The surface that this antibody Fv covers on its target, an S26 family signal peptidase from a Candidatus Aenigmatarchaeota archaeon, is a patch of β-strands and adjoining loops where hydrophobic side chains lie among arginines and lysines. All structures and binding outcomes described here are computed, and none is measured.

Target sequence: MLPLSRYRVTGRSMEPNFFDGDYVIAFSYIFNKPKIGDVIVFKKGKMFLIKRIEKAGDIKIVVTGDNSKNKFIVYKKDILGKVISRI

Starting design: VH: EVQLVESGGGLIQPGGSLRLSCSASEFTFGLFPMTWVRQAPGKGLEWVSIIIFGDSTDYADSVKGRFSISRDDSRNTLYLQMNSLRAEDTAVYYCARVTGSAGDPQPSTIFEIWGQGTMVTVSS VL: QSALTQPPSASGSPGQSVTISCTGTRSNIGRYNYVSWYQQHPGKAPKLIISEVSKRPSGVPARFSGSKSGNRASLTVSGLQTEDEADYYCSSPTDSGSYVVFGTGTKVTVL

The predicted pose of the binder on its target:
């Protein structure tokens, strides 16, 4: 499995840091742990969301958008990776 | 140019097995979700299976438990293992590259580049 | 697997417009703004011509346009040309059972 993945960003919840139609590269957490401030891609059902870590526990992580107040609880097993670049 | 080439089709008896391959070239294969879509002779398109980020997979109800999708990113190859084949599985099988999307909730269902297909015929 | 409903055929003369409907439910077209349209010439693989209801991929002529209202999507081919004679399929994500569902297909004939 490649530790990198490429995503087309959808929606406006990560504005102004990421806009609809941006492409990003994410890197799996192989050598490190999720930290507050990381932007992550995670799975929710059939869908993939991009949000920023607000709180990081051992099992559960709380994320929010840069342009929204909605918070999500994310389990580490559902994290695809940390956004490391915009392309 | 980006290319997808399917292979492994052929004539098989009901109950038999086949493994289809889809070779990818001219793009970084491991960055993209991939899908299989089939088309019975003279019929429309039917989604079969998808492999998306984190090796998460999904299958049409008509093939669950019989078909298995997998990928080998080091060989730029997508696979479909088809077991317990039935006459209704007779079709051209296409692989396709999927636009992987993340953000506000929308599924990754845009099939942007397709191969030319490989024919599977299941007949006594 | 349920299919999205399309008319079996549509026709027009060169230069005219043809509109193809694609009718689904609240579980697919009504829920998602993610309708795609694929063109398939005889003996060839499908080609993506519209994504996200109305977006054209690079290289697709401007005479192809898409729209959606409620549970129904539409593909319009304006300025019809002989090369547009093909089968056309819509698709949408769905909540029910499958990852994605295709339409039944429409054969467009250029008269």
């Amino acid at each position: 499995m490649l530790p990198l993945s490429r995503y087309r960003v959808t929606g406006r919840s990560m504005e102004p840091n990421f806009f609809d139609g941006d492409y990003v590269i994410a890197f799996s957490y192989i050598f490190n742990k999720p930290k507050i401030g990381d932007v992550i891609v995670f799975k929710k059902g059939k869908m993939f969301l991009i949000k920023r870590i607000e709180k990081a526990g051992d099992i559960k992580i709380v994320v929010t958008g840069d342009n929204s107040k909605n918070k999500f609880i994310v389990y580490k097993k559902d994290i695809l990776g940390k956004v490391i670049s915009r392309i | 140019e980006v290319q997808l080439v399917e292979s492994g089709g052929g004539l098989i008896q009901p109950g038999g097995s086949l493994r289809l391959s889809c070779s990818a070239s001219e793009f970084t294969f491991g960055l993209f979700p991939m899908t299989w879509v089939r088309q019975a002779p003279g019929k429309g398109l039917e989604w079969v299976s998808i492999i998306i980020f984190g090796d998460s997979t999904d299958y049409a109800d008509s093939v669950k438990g019989r078909f298995s999708i997998s990928r080998d990113d080091s060989r730029n190859t997508l696979y479909l293992q088809m077991n317990s084949l039935r006459a209704e599985d007779t079709a051209v099988y296409y692989c396709a590259r999927v636009t992987g999307s993340a953000g506000d909730p929308q599924p990754s269902t845009i099939f942007e580049i397709w191969g030319q297909g490989t024919m599977v015929t299941v007949s006594s | 697997q349920s299919a999205l409903t399309q008319p079996p055929s549509a026709s027009g003369s060169p230069g005219q417009s043809v509109t193809i409907s694609c009718t689904g439910t609240r579980s697919n077209i009504g829920r998602y703004n993610y309708v795609s349209w694929y063109q398939q010439h005889p003996g060839k693989a499908p080609k993506l011509i519209i994504s996200e209801v109305s977006k054209r991929p690079s290289g697709v002529p401007a005479r192809f346009s898409g729209s959606k209202s409620g549970n129904r999507a539409s593909l319009t081919v304006s300025g019809l040309q002989t090369e547009d004679e093909a089968d056309y399929y819509c698709s949408s994500p769905t909540d029910s059972g499958s990852y994605v569902v295709f339409g039944t297909g429409t054969k467009v004939t250029v008269l």

Binder residues are marked HC (heavy chain) or LC (light chain) and numbered sequentially along each chain; unmarked residues belong to the target. At the start, CDR-H3 forms main-chain hydrogen bonds with Arg8, Thr10 and Phe48. CDR-H1 covers Leu4 to Arg6, CDR-H2 lies against Phe48, and the light chain reaches Arg8, Asp20 and Lys46. This design is the first running best.

HC Phe53Tyr + HC Gly103Ser is a large predicted loss for binding. In the starting design, HC Phe53 of CDR-H2 rests among Ser5, Tyr7, Phe48 and Leu80, while HC Gly103 of CDR-H3 bonds to the Phe48 backbone. Each mutation adds a hydroxyl where space may be short, but the variant cannot be placed reliably, and neither can be singled out.

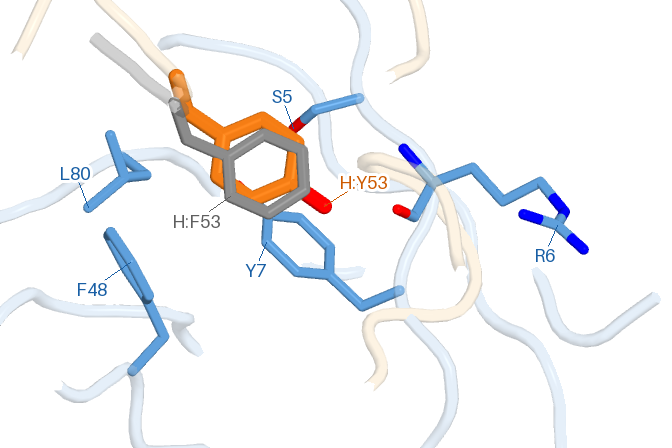
HC Phe53Tyr overlaid on the earlier pose, with the old side chain gray, the new one orange, and target Ser5, Arg6, Tyr7, Phe48 and Leu80 blue. Throughout, dashed lines are the polar contacts of just the one model drawn; the text follows the consensus of the predictions, so the two can differ.

Our calculations indicate that HC Leu31Met + HC Asp58Leu strongly disfavors complex formation. HC Leu31 in CDR-H1 lies against Leu4, Ser5 and Arg6, and HC Asp58 in CDR-H2 just reaches Lys46. A more flexible chain at the first site or a lost negative charge at the second could be costly, though there is no dependable structure to show either.

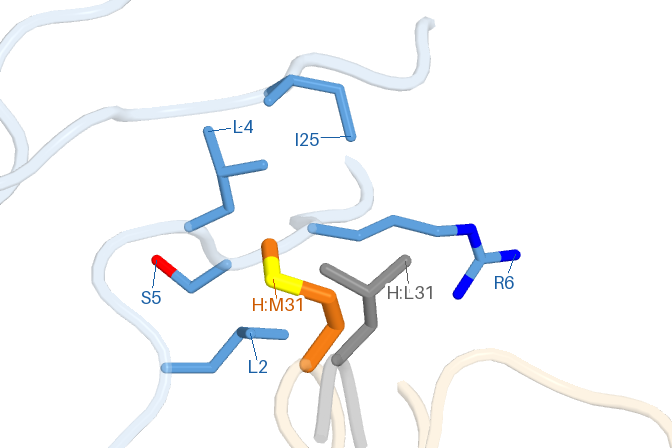
HC Leu31Met overlaid on the earlier pose, near target Leu4, Ser5 and Arg6.

Next to the running best, the HC Ile52Leu variant is predicted to bind far better, and it takes over that role. Both isomers contact Phe48 from CDR-H2, but leucine branches farther from the backbone and may fit the ring more comfortably. HC Asp58 now settles against Lys46, while hydrogen bonds from HC Ser56 to Lys43 and LC Ser98 to Lys46 disappear.

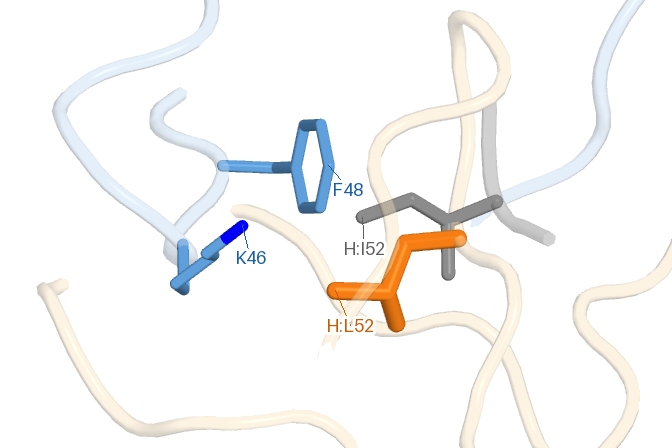
HC Ile52Leu beside target Lys46 and Phe48.

The predicted affinity of HC Thr28Ile + HC Ser101Leu is higher than that of the running best, and both mutations are carried forward. HC Ser101 in CDR-H3 only skims the target, whereas leucine lies against Arg8 and Thr10, whose side chains offer nonpolar carbon despite their polar groups. HC Ile28 gains a glancing contact with Leu2. The leucine looks the likelier contributor, but it is not tested alone.

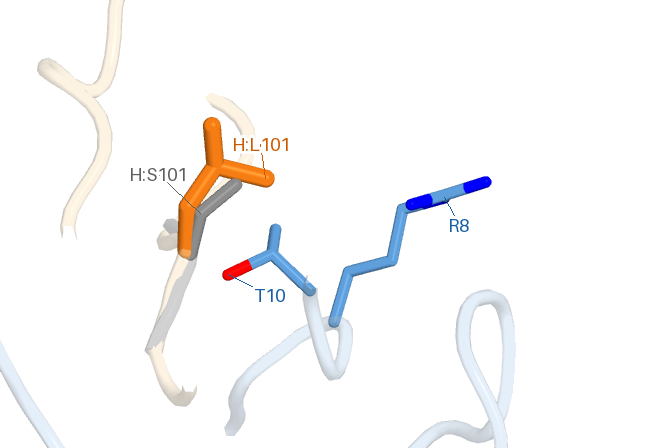
HC Ser101Leu beside target Arg8 and Thr10.

By the model's reckoning, HC Gly54Asp + HC Gly103Tyr is a much weaker binder than the running best. Both glycines work through their backbones, HC Gly54 bonding to Lys43 and HC Gly103 to Phe48 and Ile50. An aromatic ring may not fit where the main chains come so close, although the variant's position on the target is too uncertain to confirm this.

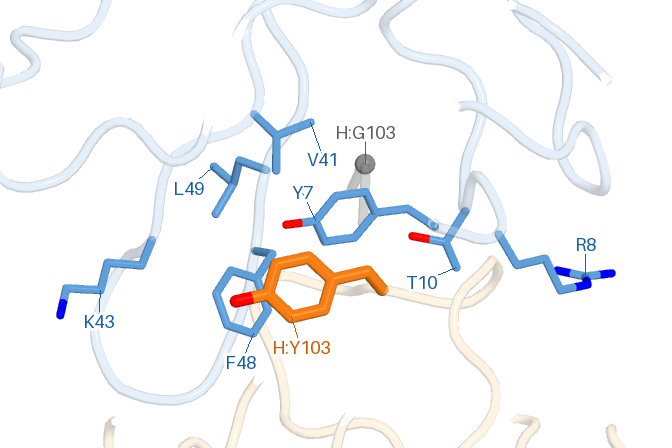
HC Gly103Tyr overlaid on the earlier pose, near target Tyr7, Thr10, Val41 and Phe48.

With HC Gly100Ala + LC Tyr34Thr, predicted binding goes up, giving a new running best. HC Ala100 keeps the main-chain bond to Arg8 and adds contact with Tyr7; its methyl group may also stiffen CDR-H3. LC Thr34 gives up the tyrosine's faint contact with Thr10, and HC Pro105 leaves Met47 and Leu49. The gain can be assigned only to the pair.

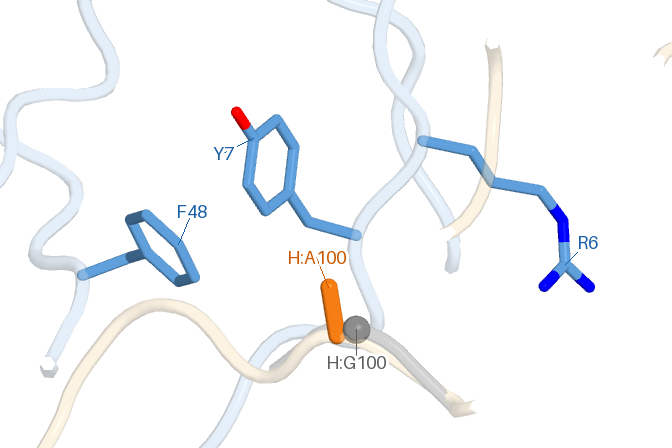
HC Gly100Ala beside target Arg6, Tyr7 and Phe48.

HC Gly54Glu + HC Leu101Asn is a loss for modelled binding. HC Glu54 replaces a backbone hydrogen bond to Lys43 with a salt bridge and meets Leu80, which HC Phe53 no longer reaches. HC Asn101 retains contact with Thr10 but not Arg8, and LC Tyr99 loses its hydrogen bond to Lys46. The new charge pair apparently does not repay these losses.

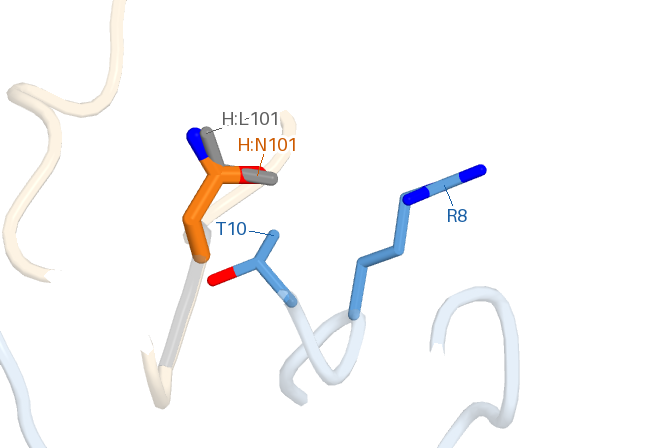
HC Leu101Asn beside target Arg8 and Thr10.

The calculations indicate that HC Phe32Leu + LC Tyr32Glu heavily disfavors the complex. HC Leu32 in CDR-H1 still meets Arg6 but lacks the aromatic face that suits a guanidinium group, and LC Glu32 loses a marginal contact with Met47. Arg6 gains a salt bridge with HC Glu112 but also comes near the positive HC Arg97, while CDR-H2 loses contacts with Lys43 and Lys46. The disturbance thus seems to spread beyond the mutated sites.

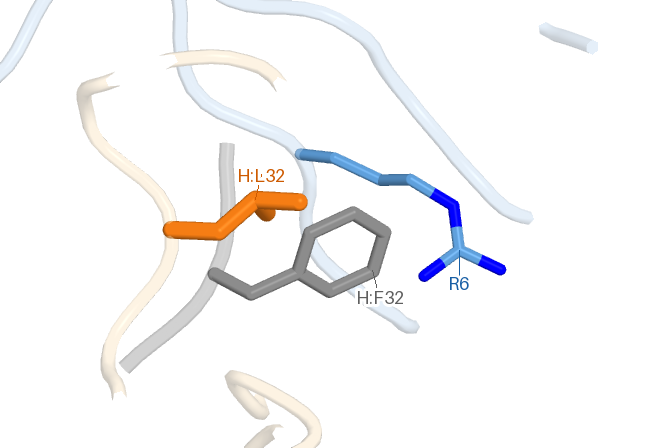
HC Phe32Leu beside target Arg6.

Compared with the running best, HC Leu52Phe + HC Ala102Arg is expected to bind far worse. HC Ala102 nestles among Tyr7, Val41, Phe48 and Ile50 while its backbone bonds to Arg8 and Thr10. A long, charged arginine is probably ill suited to that hydrophobic pocket, and phenylalanine may crowd the place of HC Leu52 against Lys46 and Phe48. No trustworthy arrangement of the complex emerges.

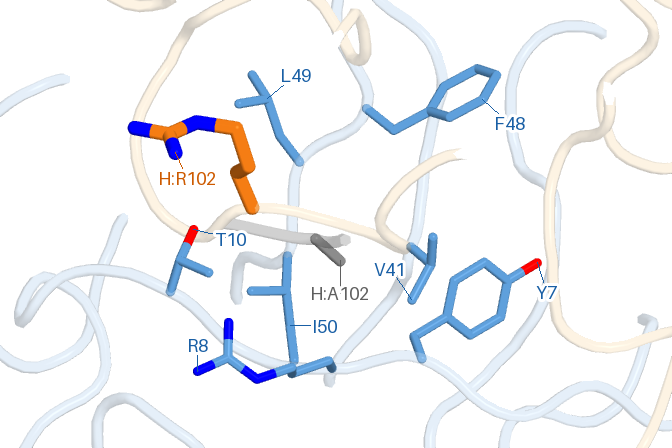
HC Ala102Arg among target Tyr7, Val41, Phe48 and Ile50.

The computed affinity of HC Leu52Pro + HC Ser56Gly is lower than that of the running best. Proline loses the leucine's contacts with Lys46 and Phe48, and HC Gly56 grazes Lys43 where serine grazes Lys46. HC Thr57 and HC Asp58 also release Lys46, and the backbone bond to Lys43 passes from HC Gly54 to HC Asp55, suggesting a reshaped CDR-H2.

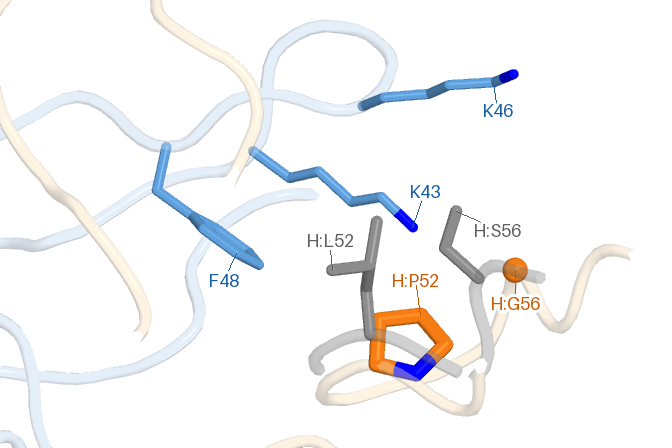
HC Leu52Pro + HC Ser56Gly beside target Lys43, Lys46 and Phe48.

In the model, HC Asp58Glu + LC Tyr99Gly is about as good a binder as the running best, which is retained. The longer HC Glu58 keeps contact with Lys46 and adds a salt bridge. Removing the LC Tyr99 side chain from CDR-L3 sacrifices packing and a hydrogen bond with the same lysine, which HC Leu52 and HC Thr57 also leave. Gain and loss may cancel.

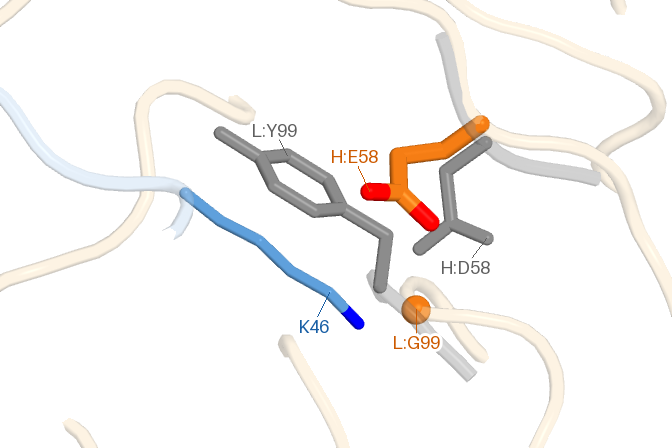
HC Asp58Glu + LC Tyr99Gly around target Lys46.

With HC Gly103Leu, predicted binding goes down sharply. Leucine preserves the main-chain bond to Phe48 and adds contacts with Thr10, Gly11 and Ile50, yet HC Ala102 parts from Val41, and HC Thr57 and LC Tyr99 lose their hydrogen bonds to Lys46. This single mutation suggests that bulk here displaces the surrounding interface, consistent with the earlier serine and tyrosine variants.

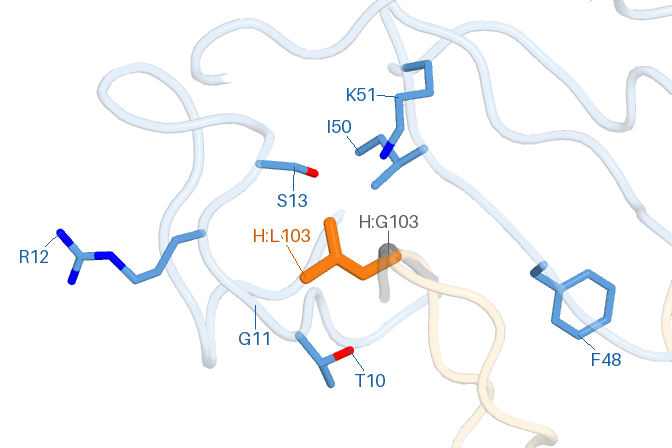
HC Gly103Leu among target Thr10, Gly11, Phe48 and Ile50.

HC Leu101Gly + LC Glu52His is a large loss for computed binding. Glycine replaces the leucine's packing against Arg8 and Thr10 with only tenuous contacts. In CDR-L2, histidine still touches Arg8 but lacks the glutamate's salt bridge, and LC Lys55 loses its bridge to Asp20. Both mutations remove interactions with Arg8, which plausibly explains the size of the effect.

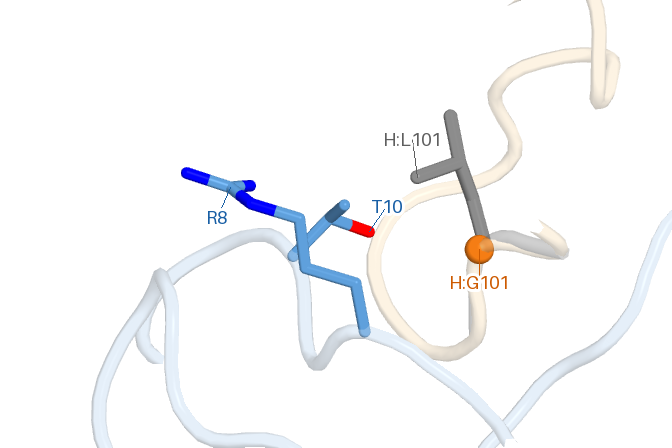
HC Leu101Gly beside target Arg8 and Thr10.

Our calculations find HC Ser56Glu + LC Tyr99Glu roughly neutral toward complex formation, and it is not kept. Where HC Ser56 merely brushes Lys46, glutamate lies along both Lys43 and Lys46 and forms a salt bridge with the former. LC Glu99 loses the tyrosine's hold on Lys46, although LC Ser98 moves into contact. Again, a new charge pair may offset the missing tyrosine.

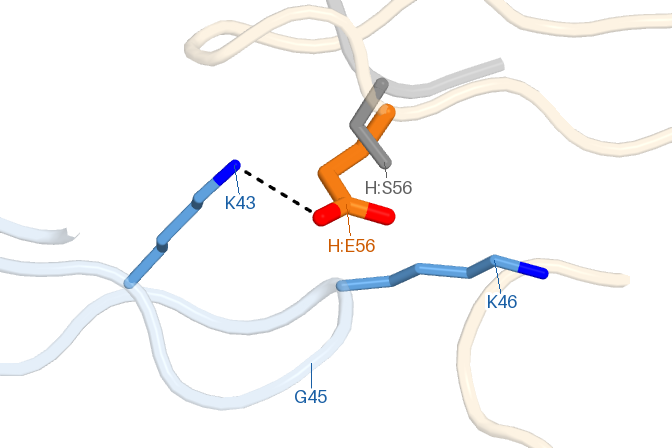
HC Ser56Glu beside target Lys43, Gly45 and Lys46.

Next to the running best, LC Glu52Asp is predicted to bind about equally well, so the glutamate stays. Aspartate maintains the salt bridge to Arg8 and avoids the like-charged Asp20, while HC Thr99 loses contact with Arg8. Either acid appears to serve here.

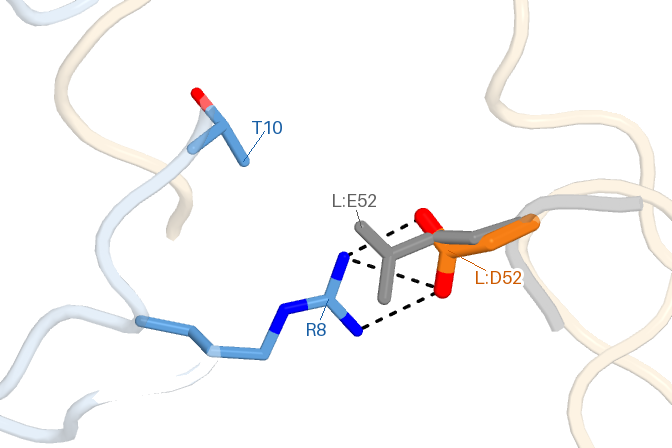
LC Glu52Asp beside target Arg8 and Thr10.

The modelled affinity of HC Gly30Ser + HC Asp104Glu is about the same as that of the running best, and neither mutation is adopted. HC Ser30, like the glycine, remains at the fringe near Leu4. HC Glu104 keeps the backbone-mediated bonds to Thr10 and the contact with Gly11, which may explain the tolerance. Its packing against Thr10 is lost, while HC Ala100 gains contact with Phe48.

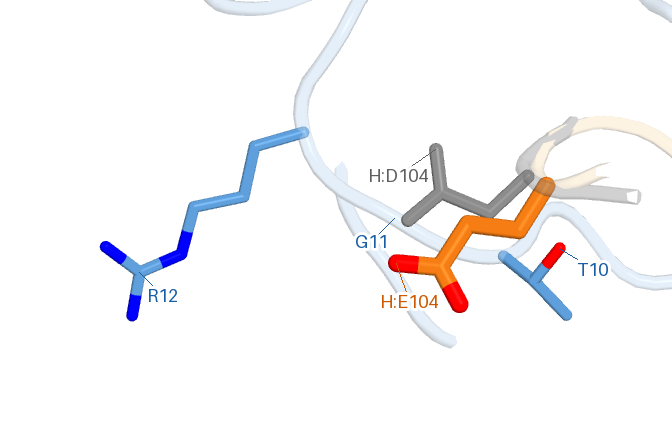
HC Asp104Glu beside target Thr10, Gly11 and Arg12.

By the model's reckoning, HC Phe53Trp is a weaker binder than the running best. Tryptophan retains the contacts with Ser5, Tyr7, Phe48 and Leu80 and adds a hydrogen bond to Tyr7, while HC Pro105 regains Met47. The contacts do not explain the decline; the larger ring may fit only with some strain.

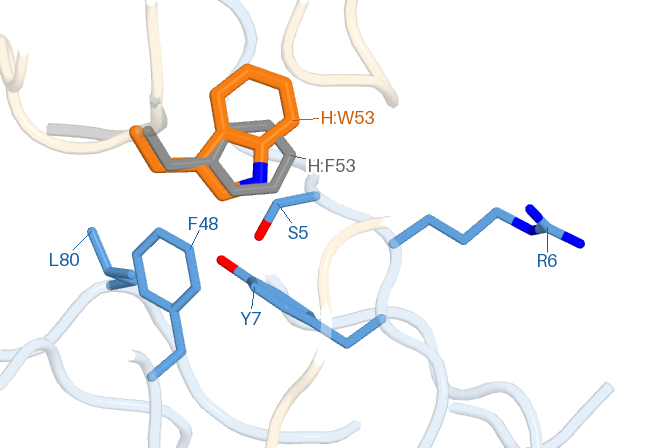
HC Phe53Trp among target Ser5, Tyr7, Phe48 and Leu80.

With HC Gly54Asp + HC Gly103Leu, expected binding falls steeply. The glycines' backbones bond to Lys43 and Phe48, respectively, and their replacement leaves no well-defined complex. Since HC Gly103Leu is severely unfavorable alone, it could account for much of this result; the aspartate's share remains unresolved.

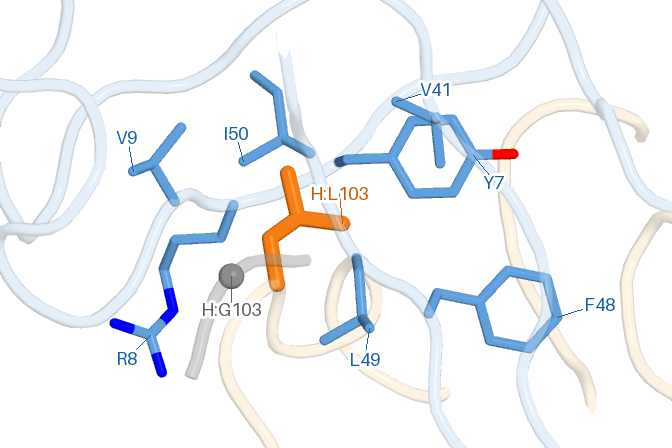
HC Gly103Leu overlaid on the earlier pose, near target Tyr7, Val41, Phe48 and Ile50.

The best design overall carries HC Thr28Ile + HC Ile52Leu + HC Gly100Ala + HC Ser101Leu + LC Tyr34Thr and is predicted to bind far better than the start, with a confidently modelled interface.

Final design: VH: EVQLVESGGGLIQPGGSLRLSCSASEFIFGLFPMTWVRQAPGKGLEWVSIILFGDSTDYADSVKGRFSISRDDSRNTLYLQMNSLRAEDTAVYYCARVTALAGDPQPSTIFEIWGQGTMVTVSS VL: QSALTQPPSASGSPGQSVTISCTGTRSNIGRYNTVSWYQQHPGKAPKLIISEVSKRPSGVPARFSGSKSGNRASLTVSGLQTEDEADYYCSSPTDSGSYVVFGTGTKVTVL

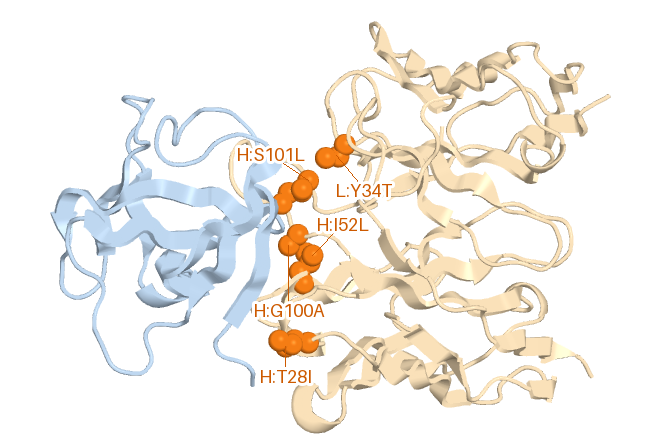
The final complex, with the target pale blue, the binder pale orange and side chains that differ from the start as orange spheres.

Against this target, the predictions favor a CDR-H3 that pairs its backbone with Arg8, Thr10 and Phe48 and stays small where the chains meet closely, as at HC Ala100, HC Ala102 and, most clearly, HC Gly103. Around Arg8, they favor the nonpolar HC Leu101 together with an acid of either length at LC position 52. The hydrophobic surface around Phe48 is best served by HC Leu52 rather than isoleucine, and by HC Phe53 rather than tryptophan. HC Leu31 and the aromatic HC Phe32 appear worth keeping against Leu4 to Arg6, although that evidence comes from paired mutations.

The predictions discourage adding bulk at HC positions 102 and 103 or stripping away the partners of Arg8. Variants with new salt bridges to Lys43 or Lys46, each carrying a second mutation, bring no net gain. Overall, they favor side chains whose size and shape preserve the close backbone pairing over those that simply add contacts.